The target was the Integral membrane protein CcmA involved in cell shape determination-like protein, from Methanocorpusculaceae.

Target sequence: MKVVVKDNLHTAEAGSYFRGSVRIEGDFLVPPRTYFWRDLVVTGRLLLCPESHVAGNVTCNGAVICHDSIIEGELNSGAEQLTVCDNAKVRVIRSDGNVLLRPGVVSAEVRGVNILVMGKVQCGKLMGKNTRVVKN

Starting minibinder sequence: SNYKVETAMKFLKEGNAEVIKANGQFIEMLLRVMTPEQVDELRKRTEEVLKKTKDKVNREALQAVIKVIASGDPSLLAAELAKRN

Predicted starting complex, target first:
């Protein structure tokens, strides 16, 4: 596992595979095409760059799940902004804050305070206090 | 690959102040890890969005990003976006 830290921002080395569960104390930047075989726990904000894959669950406090990334389990986020980008697949999304879903997102269930949907998504349930759909 | 610039542009390309403000912390995070060349590319592409943006609030959010880039200090972005410039 190769993770570099500077000023509370942890960055995984490109091409990394993580076979065990990973815990990061702080913010975590994950470069494209990084694979996590188990759970990922980030106490700060997670930026999961494109085409990355988490086979387990993700816990964070705010995140960007970039285009075409996959989280096979649940994404549980605190109150900070959660943004899920184009065509990402996340089995279950639960946030204590605001959720932005970009076009093509696939999920069985999305819970948040305010859910903003940009364009069309394939989500089974959208459970927000307020849910808005806007054109892309 | 220029994934850092492309990811930041996901928040900027529509010229939408609500989206920009909501993702300001991620724009800042990306700026902190960009090379000067990548920062300059992001600035240029953001200026192109600004040229096509007419709504005052949306223009002010884009201008805030450009101003922070020019300052060389990404940590100022949250404060600059909060000014309602």
């Amino acid at each position: 596992m190769k993770v570099v830290v500077k000023d509370n921002l942890h960055t995984a080395e490109a091409g990394s595979y993580f076979r065990g569960s990973v815990r990061i104390e702080g913010d975590f930047l994950v470069p494209p095409r990084t694979y996590f075989w188990r759970d990922l726990v980030v106490t700060g904000r997670l930026l999961l760059c494109p085409e990355s894959h988490v086979a387990g669950n993700v816990t964070c406090n705010g995140a960007v799940i970039c285009h075409d990334s996959i989280i096979e389990g649940e994404l549980n986020s605190g109150a900070e902004q959660l943004t899920v980008c184009d065509n990402a697949k996340v089995r279950v999304i639960r946030s204590d804050g605001n959720v932005l879903l970009r076009p093509g997102v696939v999920s069985a269930e999305v819970r948040g305070v305010n859910i903003l949907v940009m364009g069309k998504v394939q989500c089974g349930k959208l459970m927000g206090k307020n849910t808005r759909v806007v054109k892309n | 690959s220029n994934y850092k610039v492309e990811t930041a542009m996901k928040f900027l390309k529509e010229g939408n102040a609500e989206v920009i403000k909501a993702n300001g912390q991620f724009i800042e995070m990306l700026l902190r890890v960009m090379t000067p060349e990548q920062v300059d590319e992001l600035r240029k592409r953001t200026e192109e969005v600004l040229k096509k943006t007419k709504d005052k609030v949306n223009r002010e959010a884009l201008q805030a990003v450009i101003k922070v880039i020019a300052s060389g200090d990404p940590s100022l972005l949250a404060a600059e976006l909060a000014k309602r410039n």

Every structure and effect reported here was computed by prediction, not measured.

The first candidate carried L30P, in the binder's second helix, and was disfavored by the calculation. Like the leucine before it, Pro30 rested on the target's Leu47, while salt bridges elsewhere rearranged. Proline cannot donate a backbone hydrogen bond, so strain in the helix was a likely cause.

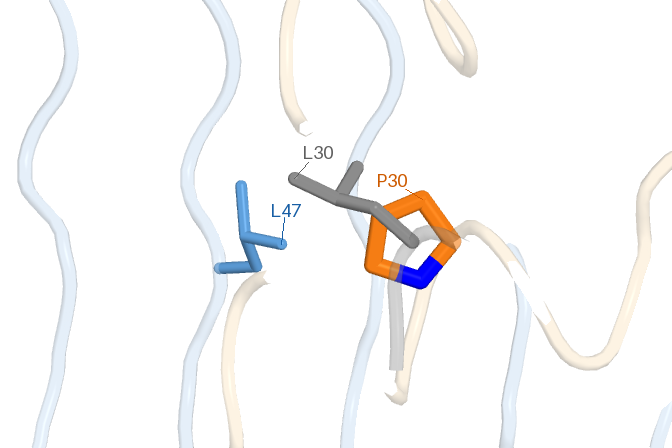
L30P beside target Leu47, with the old side chain gray, the new one orange and the target's residues blue. In every panel, a dashed line is a polar contact in that particular model; the text follows the consensus of the predictions, so the two can differ.

The swap Q25F, in the same helix, made no appreciable difference and was not kept. The binder's Gln25 had hydrogen-bonded to the target's Arg45, whereas phenylalanine lay against Arg45 and Asp27 without that bond. The added packing may have offset the polar loss.

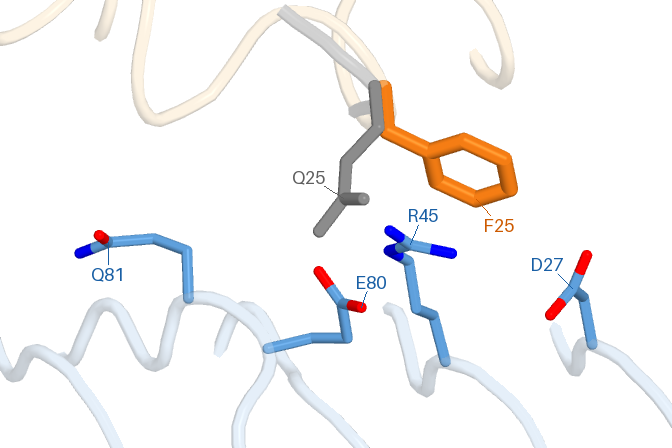
Q25F with target Asp27, Arg45, Glu80 and Gln81.

Pairing F11A in the first helix with V33W in the second was strongly disfavored. The binder's Phe11 had covered the target's Val64, and its Val33 the target's Leu29, but this candidate could not be placed reliably. Either a cavity left by alanine or crowding by tryptophan could have been responsible.

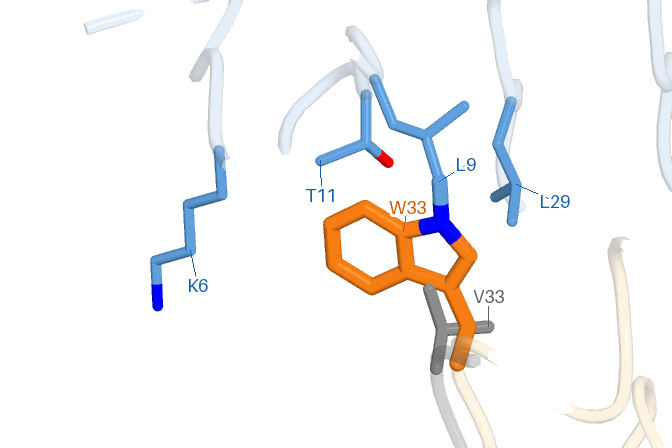
V33W with target Lys6, Leu9, Thr11 and Leu29.

The next candidate combined N23Y and M29V in the second helix, and the calculation strongly disfavored it. No dependable binding arrangement emerged. The binder's Asn23 had hydrogen-bonded to target Thr83, while its Met29 had reached target Leu9, Asp27, Arg45 and Leu47. Short, branched valine probably could not span that patch, although the bulky tyrosine may also have interfered.

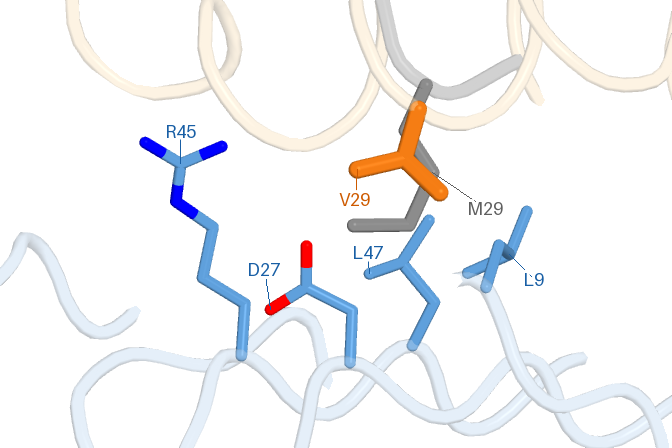
M29V with target Leu9, Asp27, Arg45 and Leu47.

Together, Y3R in the first helix and E18R in the second were strongly disfavored, leaving the binder's placement uncertain. Its Tyr3 had lain on the target's Pro31, Pro32 and Cys49, and its Glu18 had formed a salt bridge with the target's Arg132. Losing the ring and turning attraction into repulsion were both plausible costs.

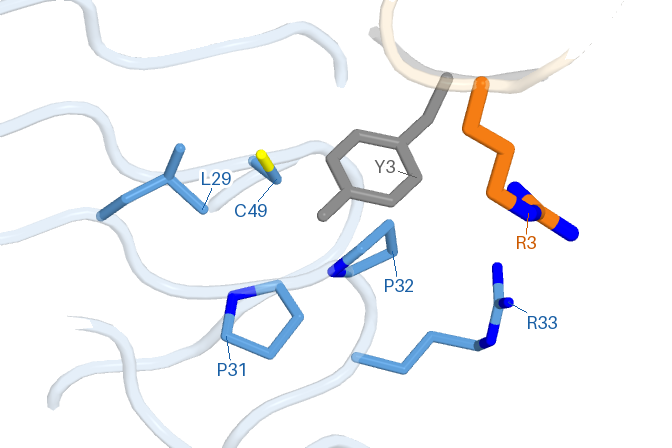
Y3R with target Leu29, Pro31, Pro32, Arg33 and Cys49.

With A22N and Q25W in its second helix, the following candidate was disfavored. Asn22 still met the target's Gln81, and Trp25 the target's Arg45, but the binder's Met29 lost contact with target Asp27. The enlarged side chains may have fitted less comfortably, though neither could be singled out.

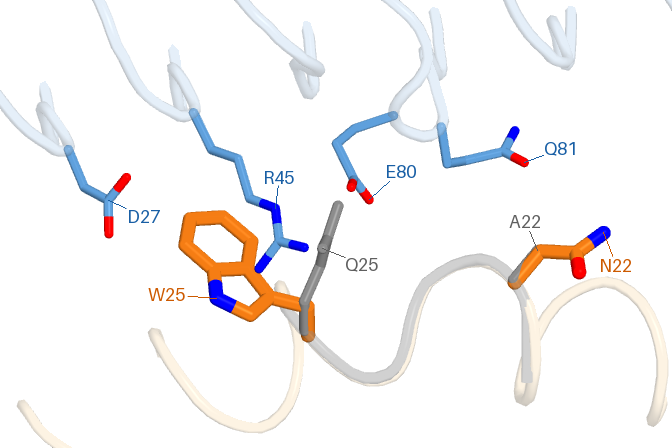
Q25W and A22N with target Asp27, Arg45, Glu80 and Gln81.

When K10N in the first helix was joined with F26V in the second, the calculation disfavored the result. The binder's Lys10 had formed a salt bridge with target Asp86, whereas asparagine only grazed the surface. Val26 kept target Val64 and met Leu47, but gave up the ring's contacts with Arg45 and Ala63. The binder's Met29 also left Leu47, so the cost had several possible sources.

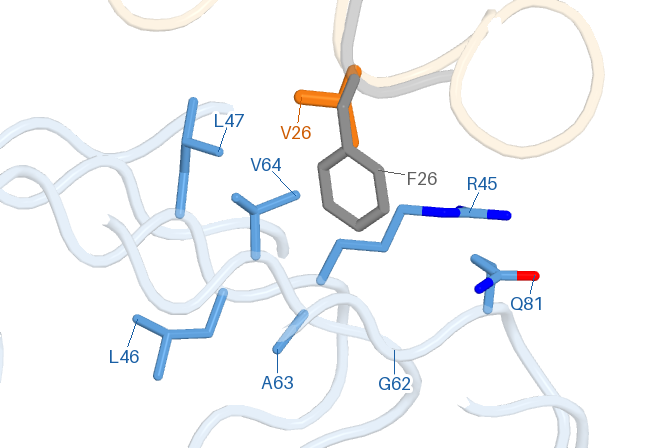
F26V with target Arg45, Leu47, Ala63, Val64 and their neighbors.

On its own, K10S in the first helix was favored over the starting design. Serine made no lasting target contact, giving up the salt bridge to Asp86 but also removing a positive charge from beside the target's Arg102. Relief of that repulsion may have helped, as may new packing of binder Glu18, Asn23 and Phe26 on target Leu116, Thr83 and Leu47, respectively. This candidate became the best design so far.

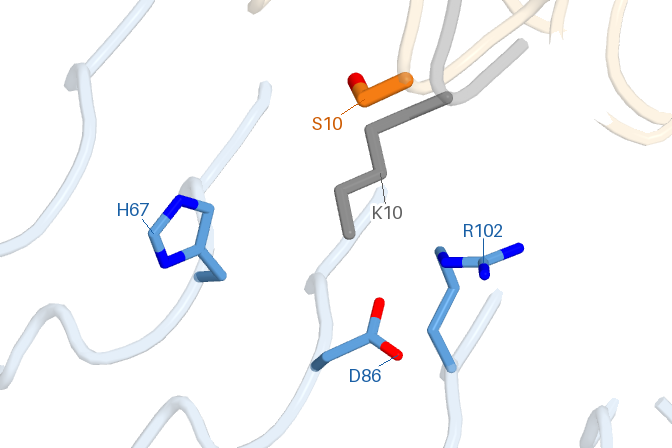
K10S with target His67, Asp86 and Arg102.

Made on that background, E18D in the second helix was strongly disfavored. The binder's Glu18 had leaned on the target's Leu116 and paired with its Arg132, while aspartate held neither contact. Because the charge was unchanged and the side chain was one methylene shorter, reach appeared to be what mattered.

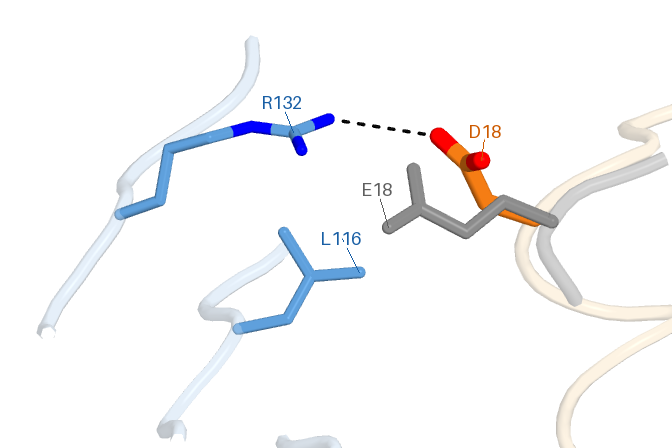
E18D with target Leu116 and Arg132.

The second-helix swaps V19Y and N23A came as a pair, which the calculation favored. The binder's Val19 had packed only against target Met118, but tyrosine extended across Thr83, Cys85 and Arg102 as well. Ala23 surrendered the hydrogen bond to target Thr83, and the binder's Phe11 gained target Cys66. The broad ring plausibly covered more surface while alanine made room, although their contributions were not separated. Both swaps joined K10S in the best design so far.

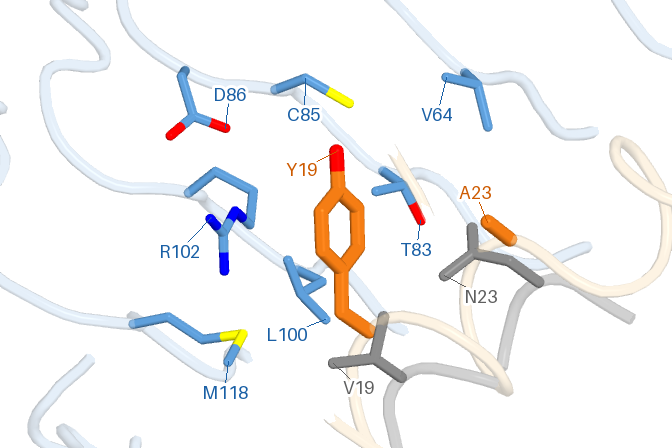
V19Y and N23A with target Val64, Thr83, Cys85, Arg102, Met118 and their neighbors.

A candidate bearing Q25H in the second helix came out level with the best design so far and was set aside. Histidine preserved glutamine's packing on the target's Arg45 and added a hydrogen bond to it. As with phenylalanine earlier, the presence or absence of that bond seemed to count for little.

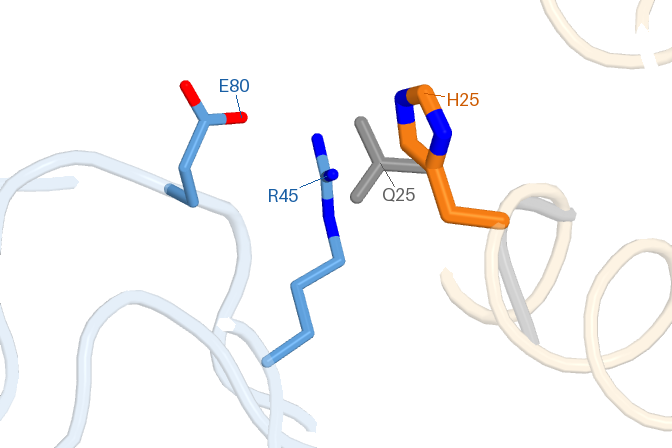
Q25H with target Arg45 and Glu80.

The swap Y19E, in the second helix, was strongly disfavored by the calculation. Glutamate kept target Cys85 but otherwise left the tyrosine's patch for Cys66 and His67, hydrogen-bonding to the latter's backbone. The salt bridge from binder Glu14 to target Arg102 vanished, as did the backbone hydrogen bond from binder Ala22 to target Thr83. Replacing the ring with a charge apparently shifted the binder on the target.

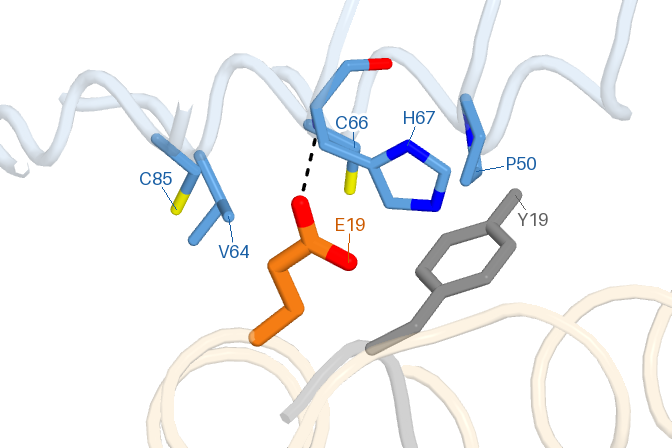
Y19E, with the old binder laid onto the new pose, near target Pro50, Val64, Cys66, His67 and Cys85.

Combining Y3E in the first helix with E14N in the loop after it gave a disfavored candidate. Glu3 formed a salt bridge with the target's Arg33 but abandoned Pro31, Pro32 and Cys49. Asn14 offered target Arg102 a hydrogen bond in place of a salt bridge. The new polar contacts seemingly did not repay the lost ring packing, the lost charge pair, or both.

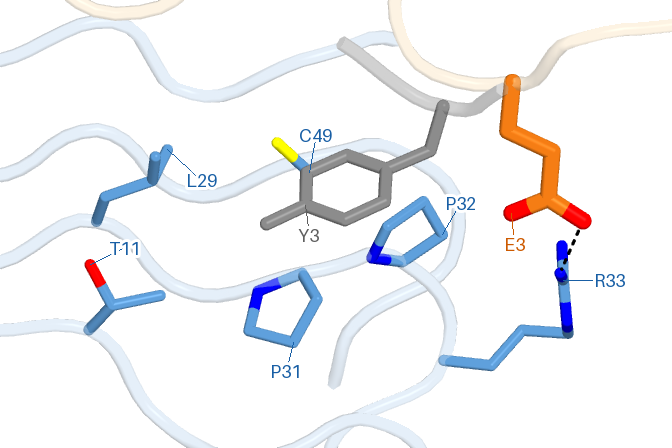
Y3E with target Pro31, Pro32, Arg33, Cys49 and their neighbors.

Y19F and V33I, both in the second helix, were together neither favored nor disfavored, and were not retained. Phe19 held the target's Thr83, Cys85 and Arg102, though not Met118, and Ile33 settled against target Leu29, which valine had only brushed in the best design so far. This suggested that the ring at binder position 19 mattered more than its hydroxyl.

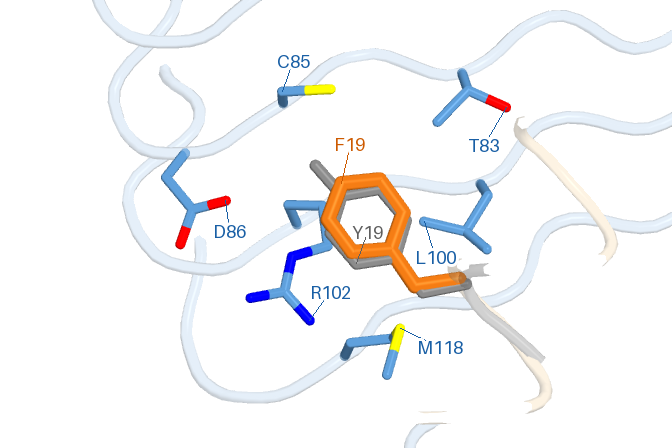
Y19F with target Thr83, Cys85, Arg102, Met118 and their neighbors.

The first-helix swap Y3F left the prediction essentially unchanged, so tyrosine stayed. Phenylalanine lay on the same target residues, Pro31, Pro32 and Cys49. Aromatic faces pack well against proline rings, and the hydroxyl appeared dispensable here too.

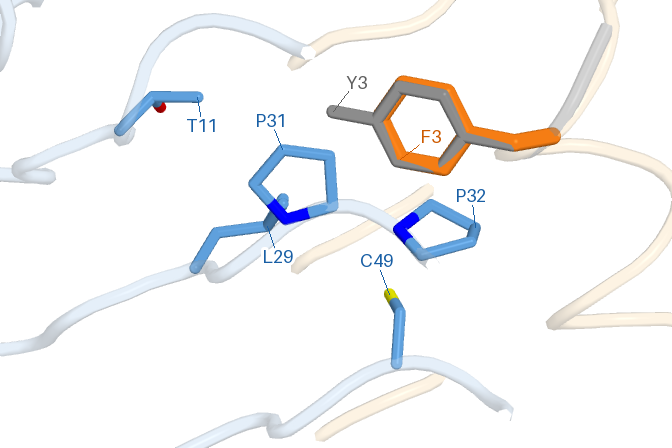
Y3F with target Thr11, Leu29, Pro31, Pro32 and Cys49.

The loop swap E14T was tried alone, and the calculation disfavored it. Threonine scarcely reached the target's Arg102, with which glutamate had formed a salt bridge, and the binder's Ala22 lost its backbone hydrogen bond to target Thr83. The charge pair seemed worth keeping even though it placed the binder's Glu14 near the target's negatively charged Asp86.

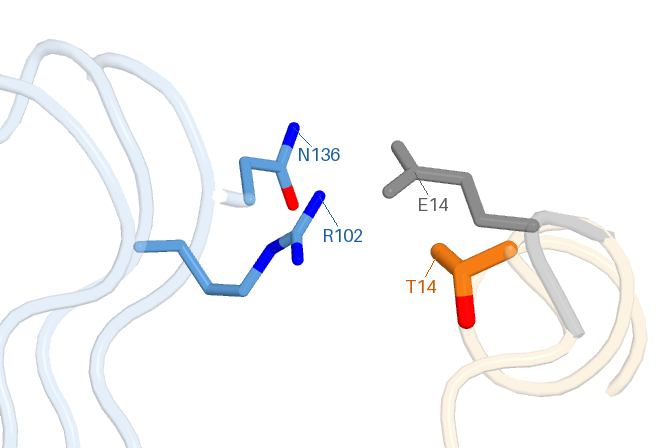
E14T with target Arg102 and Asn136.

Another candidate joined F26G in the second helix with R84V in the binder's C-terminal loop, and it was favored. Phe26 had packed on the target's Arg45, Leu46, Leu47, Ala63 and Val64, a surface that glycine hardly met. Neither residue at binder position 84 had a stable target contact. Elsewhere, binder Tyr3 gained target Leu29, binder Ala22 packed on target Thr83, and binder Thr7 moved from target Cys49 to Pro50, while some packing by binder Met29 and Leu30 was lost. The helices may have resettled, but the contacts did not clearly explain the gain or assign it to one swap. Both were carried forward.

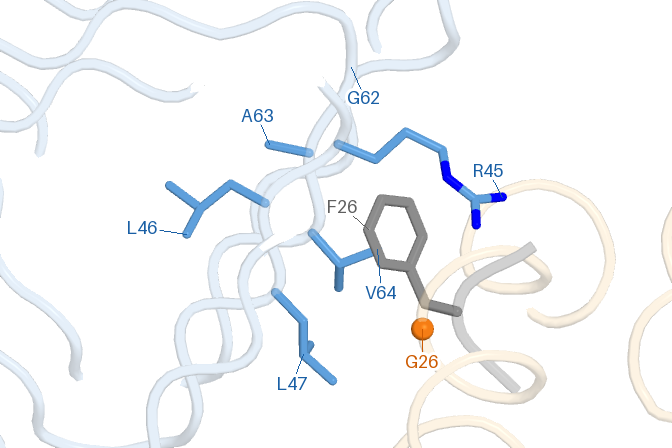
F26G with target Arg45, Leu46, Leu47, Gly62, Ala63 and Val64.

Adding A22S and L30F to the second helix produced a near tie with the best design so far, and neither was adopted. Ser22 kept alanine's backbone hydrogen bond to target Thr83 and added side-chain bonds to Gln81 and Thr83. Phe30 extended leucine's contact with target Leu47 to Leu29 and Cys49. The extra contacts brought no predicted benefit, perhaps partly because burying a hydroxyl costs its bonds to water.

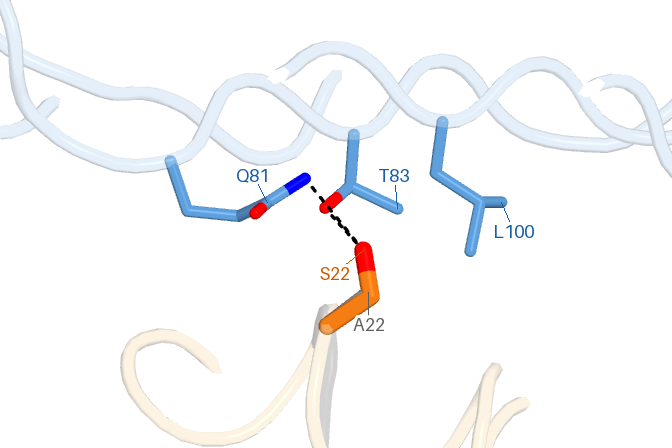
A22S with target Gln81, Thr83 and Leu100.

The best design overall carried K10S, V19Y, N23A, F26G and R84V. The calculation strongly favored it over the start, and its interface was predicted with confidence.

Final sequence: SNYKVETAMSFLKEGNAEYIKAAGQGIEMLLRVMTPEQVDELRKRTEEVLKKTKDKVNREALQAVIKVIASGDPSLLAAELAKVN

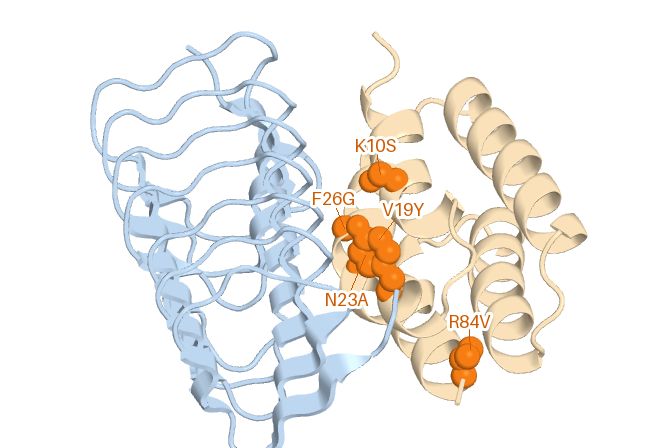
The whole final complex, with the target pale blue, the binder pale orange and the side chains that differ from the start as orange spheres.

Against this target, the predictions favored aromatic rings at binder positions 3 and 19, the first on the target's Pro31, Pro32 and Cys49 and the second across its Thr83, Cys85 and Arg102. Tyrosine or phenylalanine served at either. They also favored glutamate at binder position 14, paired with target Arg102, and at position 18, long enough to reach target Leu116. The binder's Phe11, Met29, Leu30 and Val33 supplied nonpolar cover for the target's strands around Val64, Leu9, Leu47 and Leu29, although the evidence for them came mostly from paired swaps.

Small residues were favored at binder position 10 and, alongside their partner swaps, at 23 and 26. Position 22 accepted alanine or serine, and position 25 took glutamine, histidine or phenylalanine about equally well. The predictions argued against proline at binder position 30, charged replacements for the rings at 3 and 19, a neutral residue at 14 and a shortened side chain at 18.